Researcher: The target is a KTSC domain-containing protein, and the binder is an antibody Fv.

Target sequence: MSIPEMVPVASSNVAEIGHDANTEVLFIRFNDGSLYTYKGVPVFEYEGLLSADSVGSYLHRNIKGNYPYERIG

Starting binder: VH: EVQLVESGGGLVQPGGSLRLSCAASGFKNSKIQMHWVRQAPGKGLEWVAYIFEIGGLIYYADSVKGRFTISADTSKNTAYLQMNSLRAEDTAVYYCARFDFWYDDSSGTLHISDYWGQGTLVTVSS VL: DIQMTQSPSSLSASVGDRVTITCRASQSIRNYLAWYQQKPGKAPKLLIYSASSLQSGVPSRFSGSRSGTDFTLTISSLQPEDFATYYCQQYSSRPWTFGQGTKVEIK

Backbone model:
Amino acid sequence: MSIPEMVPVASSNVAEIGHDANTEVLFIRFNDGSLYTYKGVPVFEYEGLLSADSVGSYLHRNIKGNYPYERIG
Amino acid sequence: EVQLVESGGGLVQPGGSLRLSCAASGFKNSKIQMHWVRQAPGKGLEWVAYIFEIGGLIYYADSVKGRFTISADTSKNTAYLQMNSLRAEDTAVYYCARFDFWYDDSSGTLHISDYWGQGTLVTVSS
Amino acid sequence: DIQMTQSPSSLSASVGDRVTITCRASQSIRNYLAWYQQKPGKAPKLLIYSASSLQSGVPSRFSGSRSGTDFTLTISSLQPEDFATYYCQQYSSRPWTFGQGTKVEIK
């Protein structure tokens, strides 16, 4: 699994976000350096995260409960 | 007020080129995210191309791959569709559109705000 | 590509009728399905997203439902302003794809 281009975000918890549209995997790097993947995430969710007033809130409300995830780093 | 305004349509011969522009105004963020959707006369809607500038995402429908190029100029809040090697079947009204996915606290669900331009007609004929 | 098969291609109805339009996805799209209304010479307008969620400002006579890969748009009591063409569209994966459209005409 290749890590896509990661985009920095302004958030108290999240450092950067990436998305691989071919595999539909969302990548979240947290400020502590940990890296998580969320599977089956359409591109529109990645766009929503990058445009959100609160990345943390969007992630918690729309992503965490709807997509299986795994820590990979 | 949020607006999308297309320009650049016109009459062109097969094999010719046109560049469409979609100027965005009134959006709170400056991140360019834009779709081109076309509609041939009397026909349905067909998604054509997509750019999400900040994510580095660009996609094309198979019917236009290799002939059309989507791009963006953040300083002008404008997306472009460069159309080369035009064919008669490319004749259509071309809409630019934006779809903002956001969380609505009042409903507790994800929402979509859709924005569309007025459309610009491209006619490809000899 | 995910194909969206929409039916019927057209229908005639009277004001007050219940109208049902269907759309079938060629594979699972979960609930990532939108319905649009388009009037002649105008851009499409989003009515329903997430299969059943009503867009703000859209009258409550519009509704959407899902059963597996089958989706339905219903207008409970057709009004004069509802004579238009309706499209389904999946946004689960690229490329985004539309159904062929259903023209709702006055009887």

Where is the site?

Modeller: It centres on the target's helical stretch from V43 to S51, with neighbouring loops, strands and helical residues such as Y58 and R61. Numbering is sequential along each chain. Every structure and binding outcome here is a computational prediction, not a measurement.

Researcher: The first step is heavy-chain Y59->F/Y103->H/L110->N. Y59 rests on target A21, Y103 hydrogen-bonds to target R61, and L110 meets target Y58. Is this likely to hurt the interaction?

Modeller: Yes, it likely does. No reliable pose emerges. Removing hydroxyls or hydrophobic surface could matter, but the substitutions cannot be judged separately.

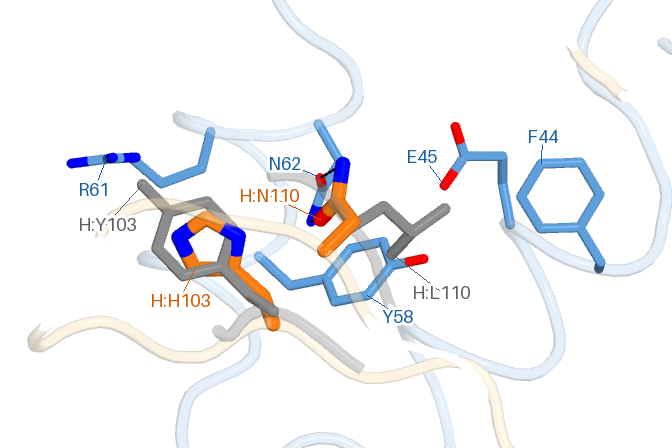
Heavy-chain Y103->H/L110->N near target F44, Y58 and R61, with old side chains gray, new ones orange and target residues blue. Each close-up shows one of several predicted models, with close polar atoms joined by dashes; some don't hold up in repeat predictions, and the text doesn't count them.

Researcher: Heavy-chain K31->F replaces a lysine that hydrogen-bonds to the backbone of target L50. Is predicted binding stronger or weaker?

Modeller: About equal, so the parent sequence, our best so far, stays. The ring lies against target S51, perhaps offsetting the lost bond, while heavy-chain I54 moves from target V7 to L50.

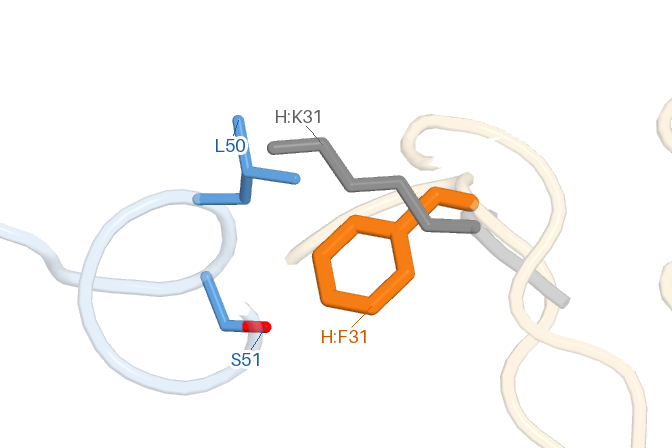
Heavy-chain K31->F beside target L50 and S51.

Researcher: Light-chain S92 only grazes target E24 and P42. Does S92->W hurt predicted binding?

Modeller: Yes, it does. The binder cannot be placed with confidence; the indole may be too bulky here.

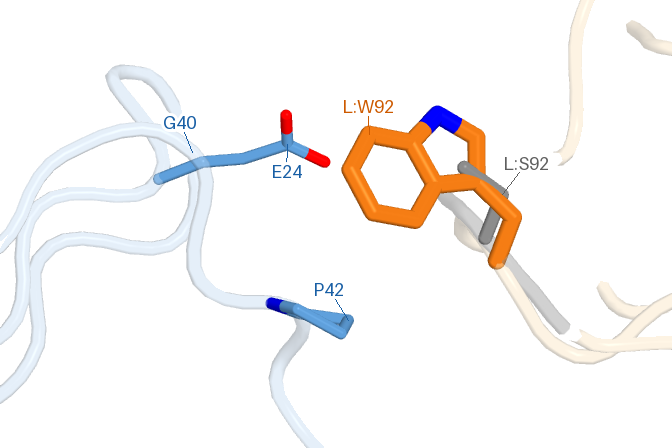
Light-chain S92->W near target E24, G40 and P42.

Researcher: Heavy-chain F52 sits against target Y46, E47 and L50. Is F52->L likely to hurt the interaction?

Modeller: No, it should actually help, and it enters the parent sequence. Leucine keeps the E47 and L50 contacts. Heavy-chain N29 and K31 gain contacts with target S51, and heavy-chain I54 trades target V7 for L50, though heavy-chain Y103 loses its hydrogen bond. A smaller hydrophobic group may let neighbouring loops settle against the helix.

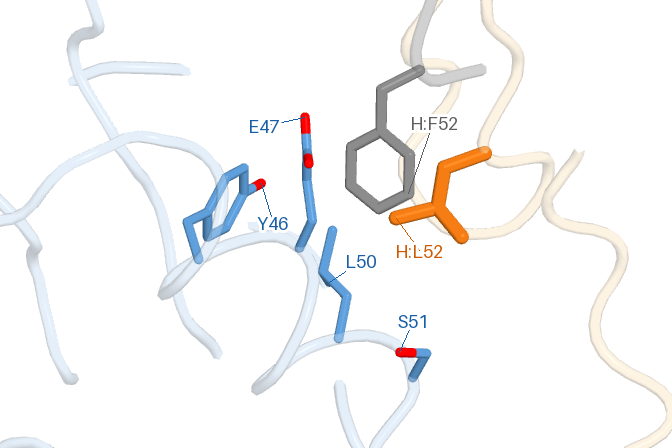
Heavy-chain F52->L beside target Y46, E47 and L50.

Researcher: Heavy-chain Y50->E removes a tyrosine that touches and hydrogen-bonds to target E47. Stronger or weaker in the prediction?

Modeller: Neither, and it is not kept. The glutamate finds no stable partner and the target S51 contacts go, but heavy-chain Y103 regains its bond to target R61, possibly compensating.

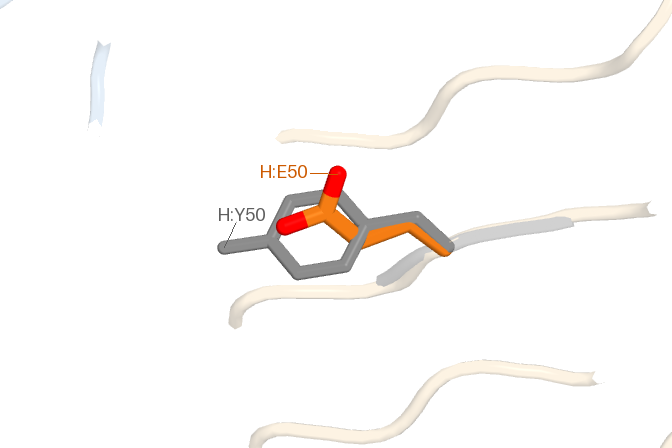
Heavy-chain Y50->E, with the old binder laid onto the new pose.

Researcher: Heavy-chain G55 lies just within reach of target V7 and L50. Does G55->V hurt modelled binding?

Modeller: Yes, and the pose becomes uncertain. Valine may crowd the target or resist a backbone turn that glycine allows.

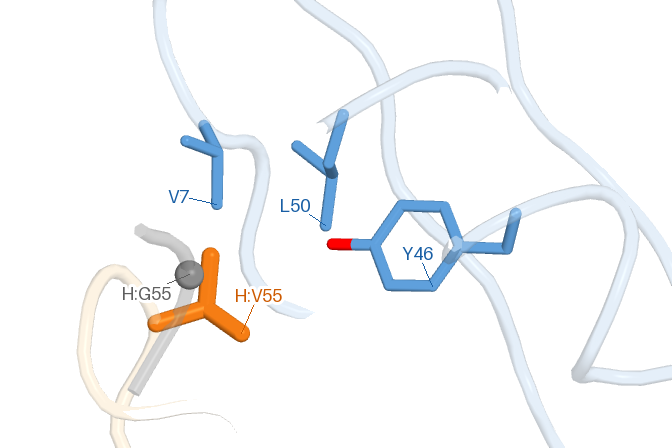
Heavy-chain G55->V near target V7, Y46 and L50.

Researcher: Heavy-chain L52 contacts target E47 and L50. Is L52->V likely to hurt the interaction?

Modeller: Yes, a large loss is predicted, with no dependable pose. Since leucine beats phenylalanine, the position seems to favor intermediate size; valine may be too short or branch too near the backbone.

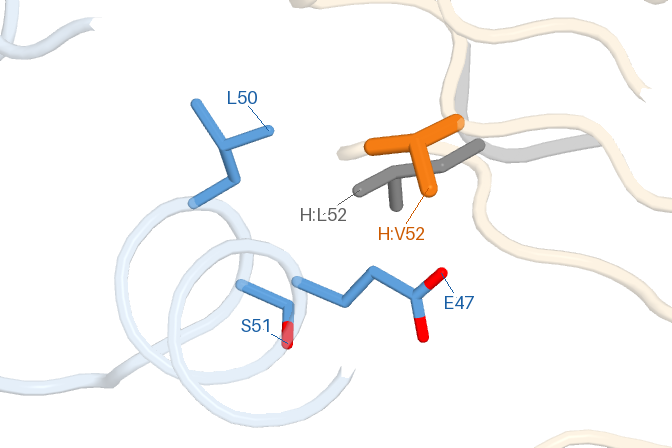
Heavy-chain L52->V beside target E47, L50 and S51.

Researcher: Take heavy-chain Y59->F/F101->W/L110->H. F101 presses on target F44, while Y59 now skims target V43 and E47, and L110 skims target F44, Y58 and N62. Is binding expected to be stronger or weaker?

Modeller: Much weaker, with no trustworthy placement. Larger rings might crowd target F44, but no single substitution can be blamed.

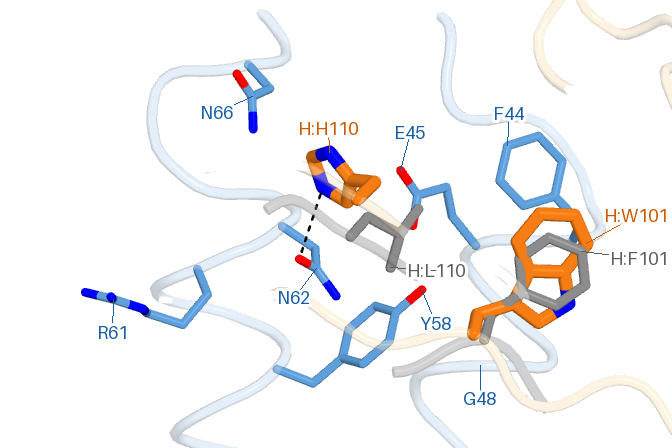
Heavy-chain F101->W/L110->H near target F44, Y58 and N62.

Researcher: Does heavy-chain F101->V alone, removing that ring from target F44, hurt predicted binding?

Modeller: Yes, severely. The new contacts are unresolved, but valine probably cannot replace the broad contact between aromatic rings.

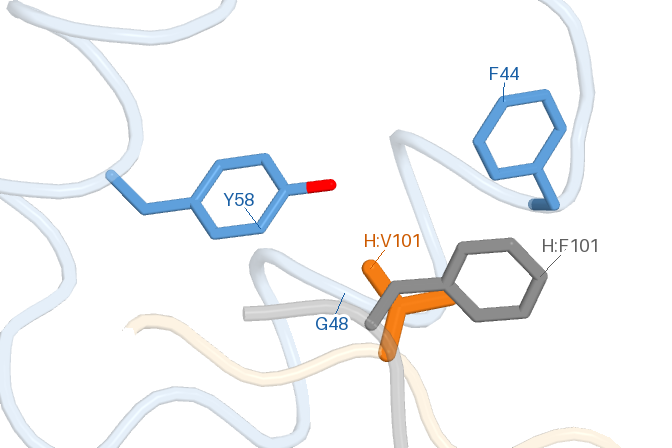
Heavy-chain F101->V near target F44, G48 and Y58.

Researcher: Heavy-chain F101->W now comes with light-chain R30->Y/Y91->Q. F101 and Y91 both contact target F44; R30 forms a salt bridge to target E24 and a hydrogen bond to the target's G40 backbone. Is this likely to hurt?

Modeller: Yes, it likely hurts greatly, and no clear pose results. Disturbed aromatic packing, lost polar bonds or both could be responsible.

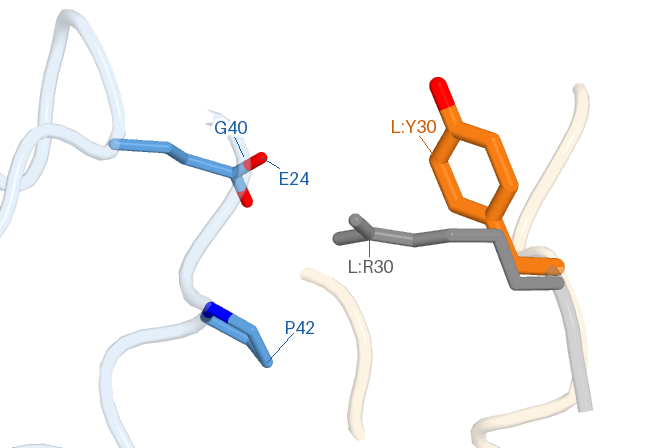
Light-chain R30->Y near target E24, G40 and P42, with the variant laid onto the earlier pose.

Researcher: Heavy-chain Y103->A trims a ring that leans on target R61. Stronger or weaker predicted binding?

Modeller: About equal, so tyrosine stays. Alanine touches target R61 and N62, and its backbone hydrogen-bonds to N62. Heavy-chain N29 also gains a bond to target D53. These contacts may make up for the ring.

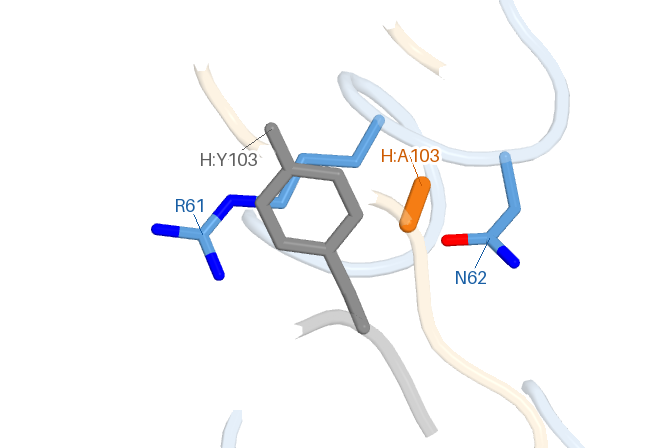
Heavy-chain Y103->A beside target R61 and N62.

Researcher: Consider heavy-chain L57->V/F101->I with light-chain R30->Y. On the target, L57 meets Y46, F101 meets F44, and R30 bonds to E24 and G40. Does this hurt modelled binding?

Modeller: Yes, badly, leaving no convincing pose. That fits a need for the F101 ring, although the other substitutions may contribute.

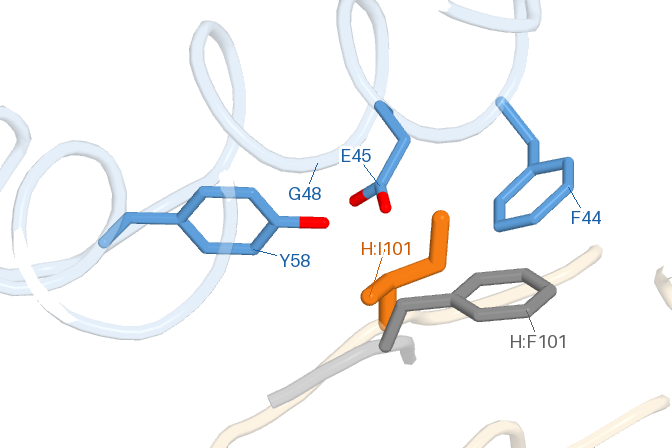
Heavy-chain F101->I near target F44, E45 and Y58.

Researcher: Light-chain R94 forms a salt bridge with target E47. Is R94->K likely to hurt the interaction?

Modeller: No, it probably stays the same, and the parent sequence is unchanged. Lysine preserves the charge and the bridge, which presumably explains the tie.

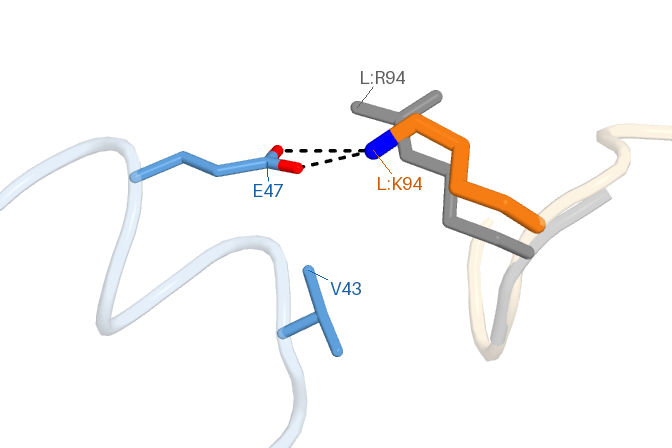
Light-chain R94->K beside target V43 and E47.

Researcher: Light-chain R94->L gives up that bridge to target E47. Is predicted binding stronger or weaker?

Modeller: Much stronger, and this becomes the parent sequence. Leucine nestles against target V43 and the pose shifts. Heavy-chain Q33, Y50 and L52 gain packing against target E47, V43 and Y46 respectively, while heavy-chain N29 and K31 loosen from target L50 and S51. Hydrophobic contact and the new fit seem worth more than a salt bridge, for which water competes.

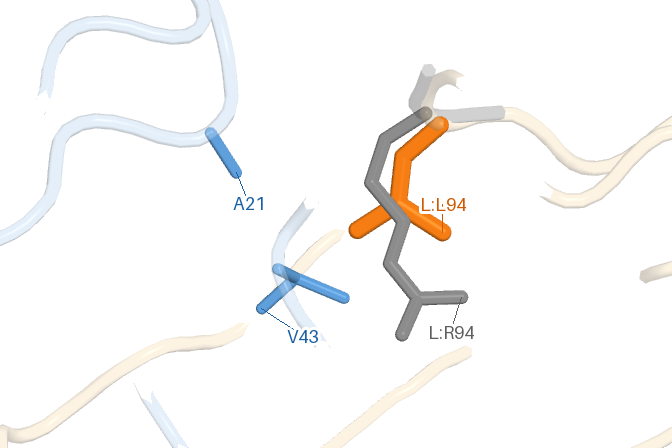
Light-chain R94->L near target A21 and V43, with the old binder laid onto the new pose.

Researcher: Next is heavy-chain K31->F/L57->I with light-chain S92->Q. On the target, K31 brushes L50 and S51, L57 rests on H19 and Y46, and S92 grazes E24 and P42. Does this hurt predicted binding?

Modeller: No, it helps, and all three are carried forward. F31 lies against target S51, I57 keeps leucine's partners, and Q92 hydrogen-bonds to the target's G40 backbone. Light-chain R30 switches its bond from the backbone of target N66 to that of G40. Glutamine may offer reach without tryptophan's bulk, but the credit cannot be divided; K31->F alone is neutral in the starting design.

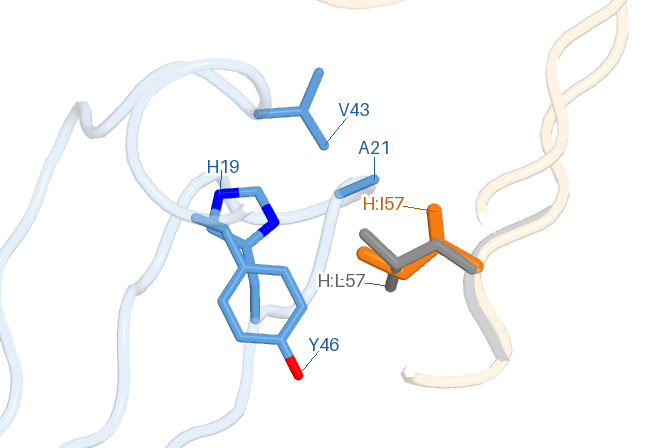
Heavy-chain L57->I near target H19 and Y46.

Researcher: Heavy-chain D105 hydrogen-bonds through its backbone to target R61. Is D105->E likely to hurt the interaction?

Modeller: No, it probably makes little difference, and aspartate stays. Glutamate only skims target S57 and R61, suggesting that the lost bond contributes little.

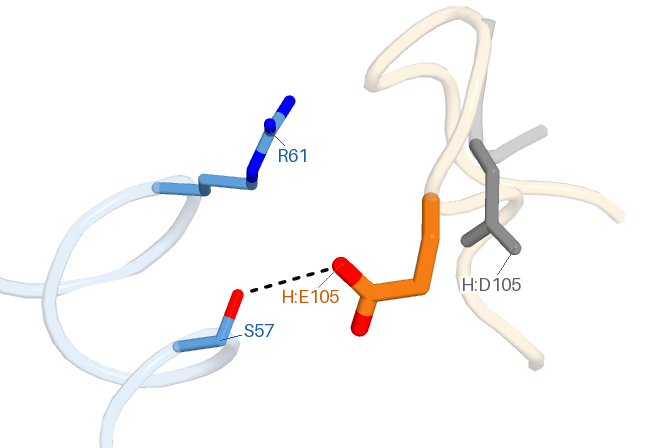
Heavy-chain D105->E near target S57 and R61.

Researcher: Light-chain Y32 contacts target P42 and F44 and hydrogen-bonds to target Y67. With Y32->W, is modelled binding stronger or weaker?

Modeller: Neither, so tyrosine remains. Tryptophan retains only the F44 contact, which may be the part that matters most.

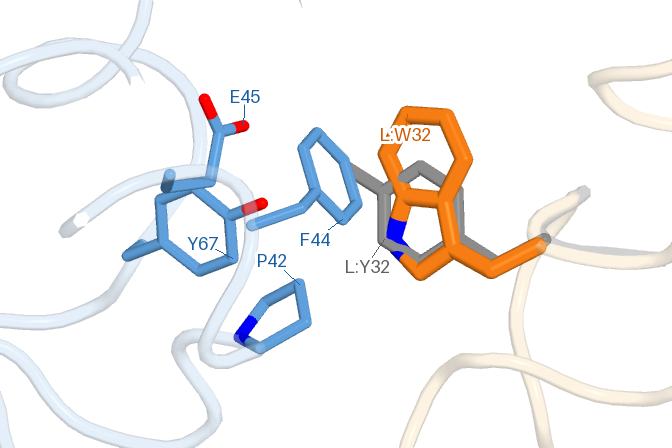
Light-chain Y32->W beside target P42, F44 and Y67.

Researcher: Which design is best overall?

Modeller: The one carrying heavy-chain K31->F/F52->L/L57->I and light-chain S92->Q/R94->L. It is predicted to bind far better than the start, with a confidently modelled interface.

Its sequence: VH: EVQLVESGGGLVQPGGSLRLSCAASGFKNSFIQMHWVRQAPGKGLEWVAYILEIGGIIYYADSVKGRFTISADTSKNTAYLQMNSLRAEDTAVYYCARFDFWYDDSSGTLHISDYWGQGTLVTVSS VL: DIQMTQSPSSLSASVGDRVTITCRASQSIRNYLAWYQQKPGKAPKLLIYSASSLQSGVPSRFSGSRSGTDFTLTISSLQPEDFATYYCQQYQSLPWTFGQGTKVEIK

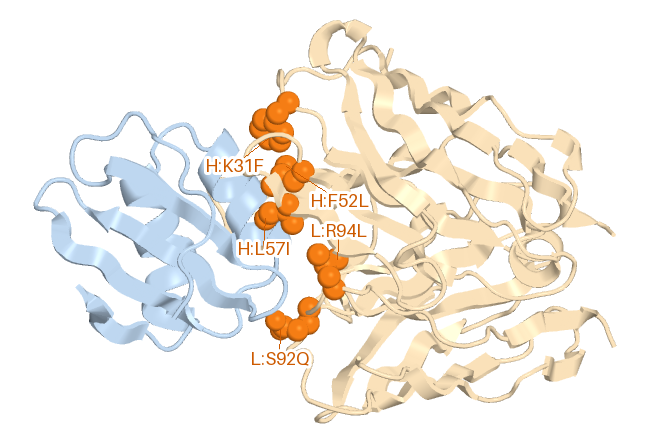
The final complex, with the target pale blue, the binder pale orange and side chains that differ from the start as orange spheres.

Researcher: What does this target want from a binder?

Modeller: The predictions favor aromatic rings around target F44: phenylalanine at heavy-chain 101, supported by light-chain Y32 and Y91. They favor leucine over a positive charge at light-chain 94, against target V43, and leucine at heavy-chain 52, against target Y46 and E47.

Around that core, the best model has heavy-chain I57 on target H19 and Y46, heavy-chain Q33 and Y50 hydrogen-bonding to target E47, and light-chain R30 and Q92 bonding to the target's G40 backbone. Heavy-chain 31, 50, 103 and 105 each tolerate the single substitution tried.

The predictions argue against valine at heavy-chain 52, 55 or 101 and tryptophan at light-chain 92, and every variant lacking heavy-chain F101 is expected to bind far worse.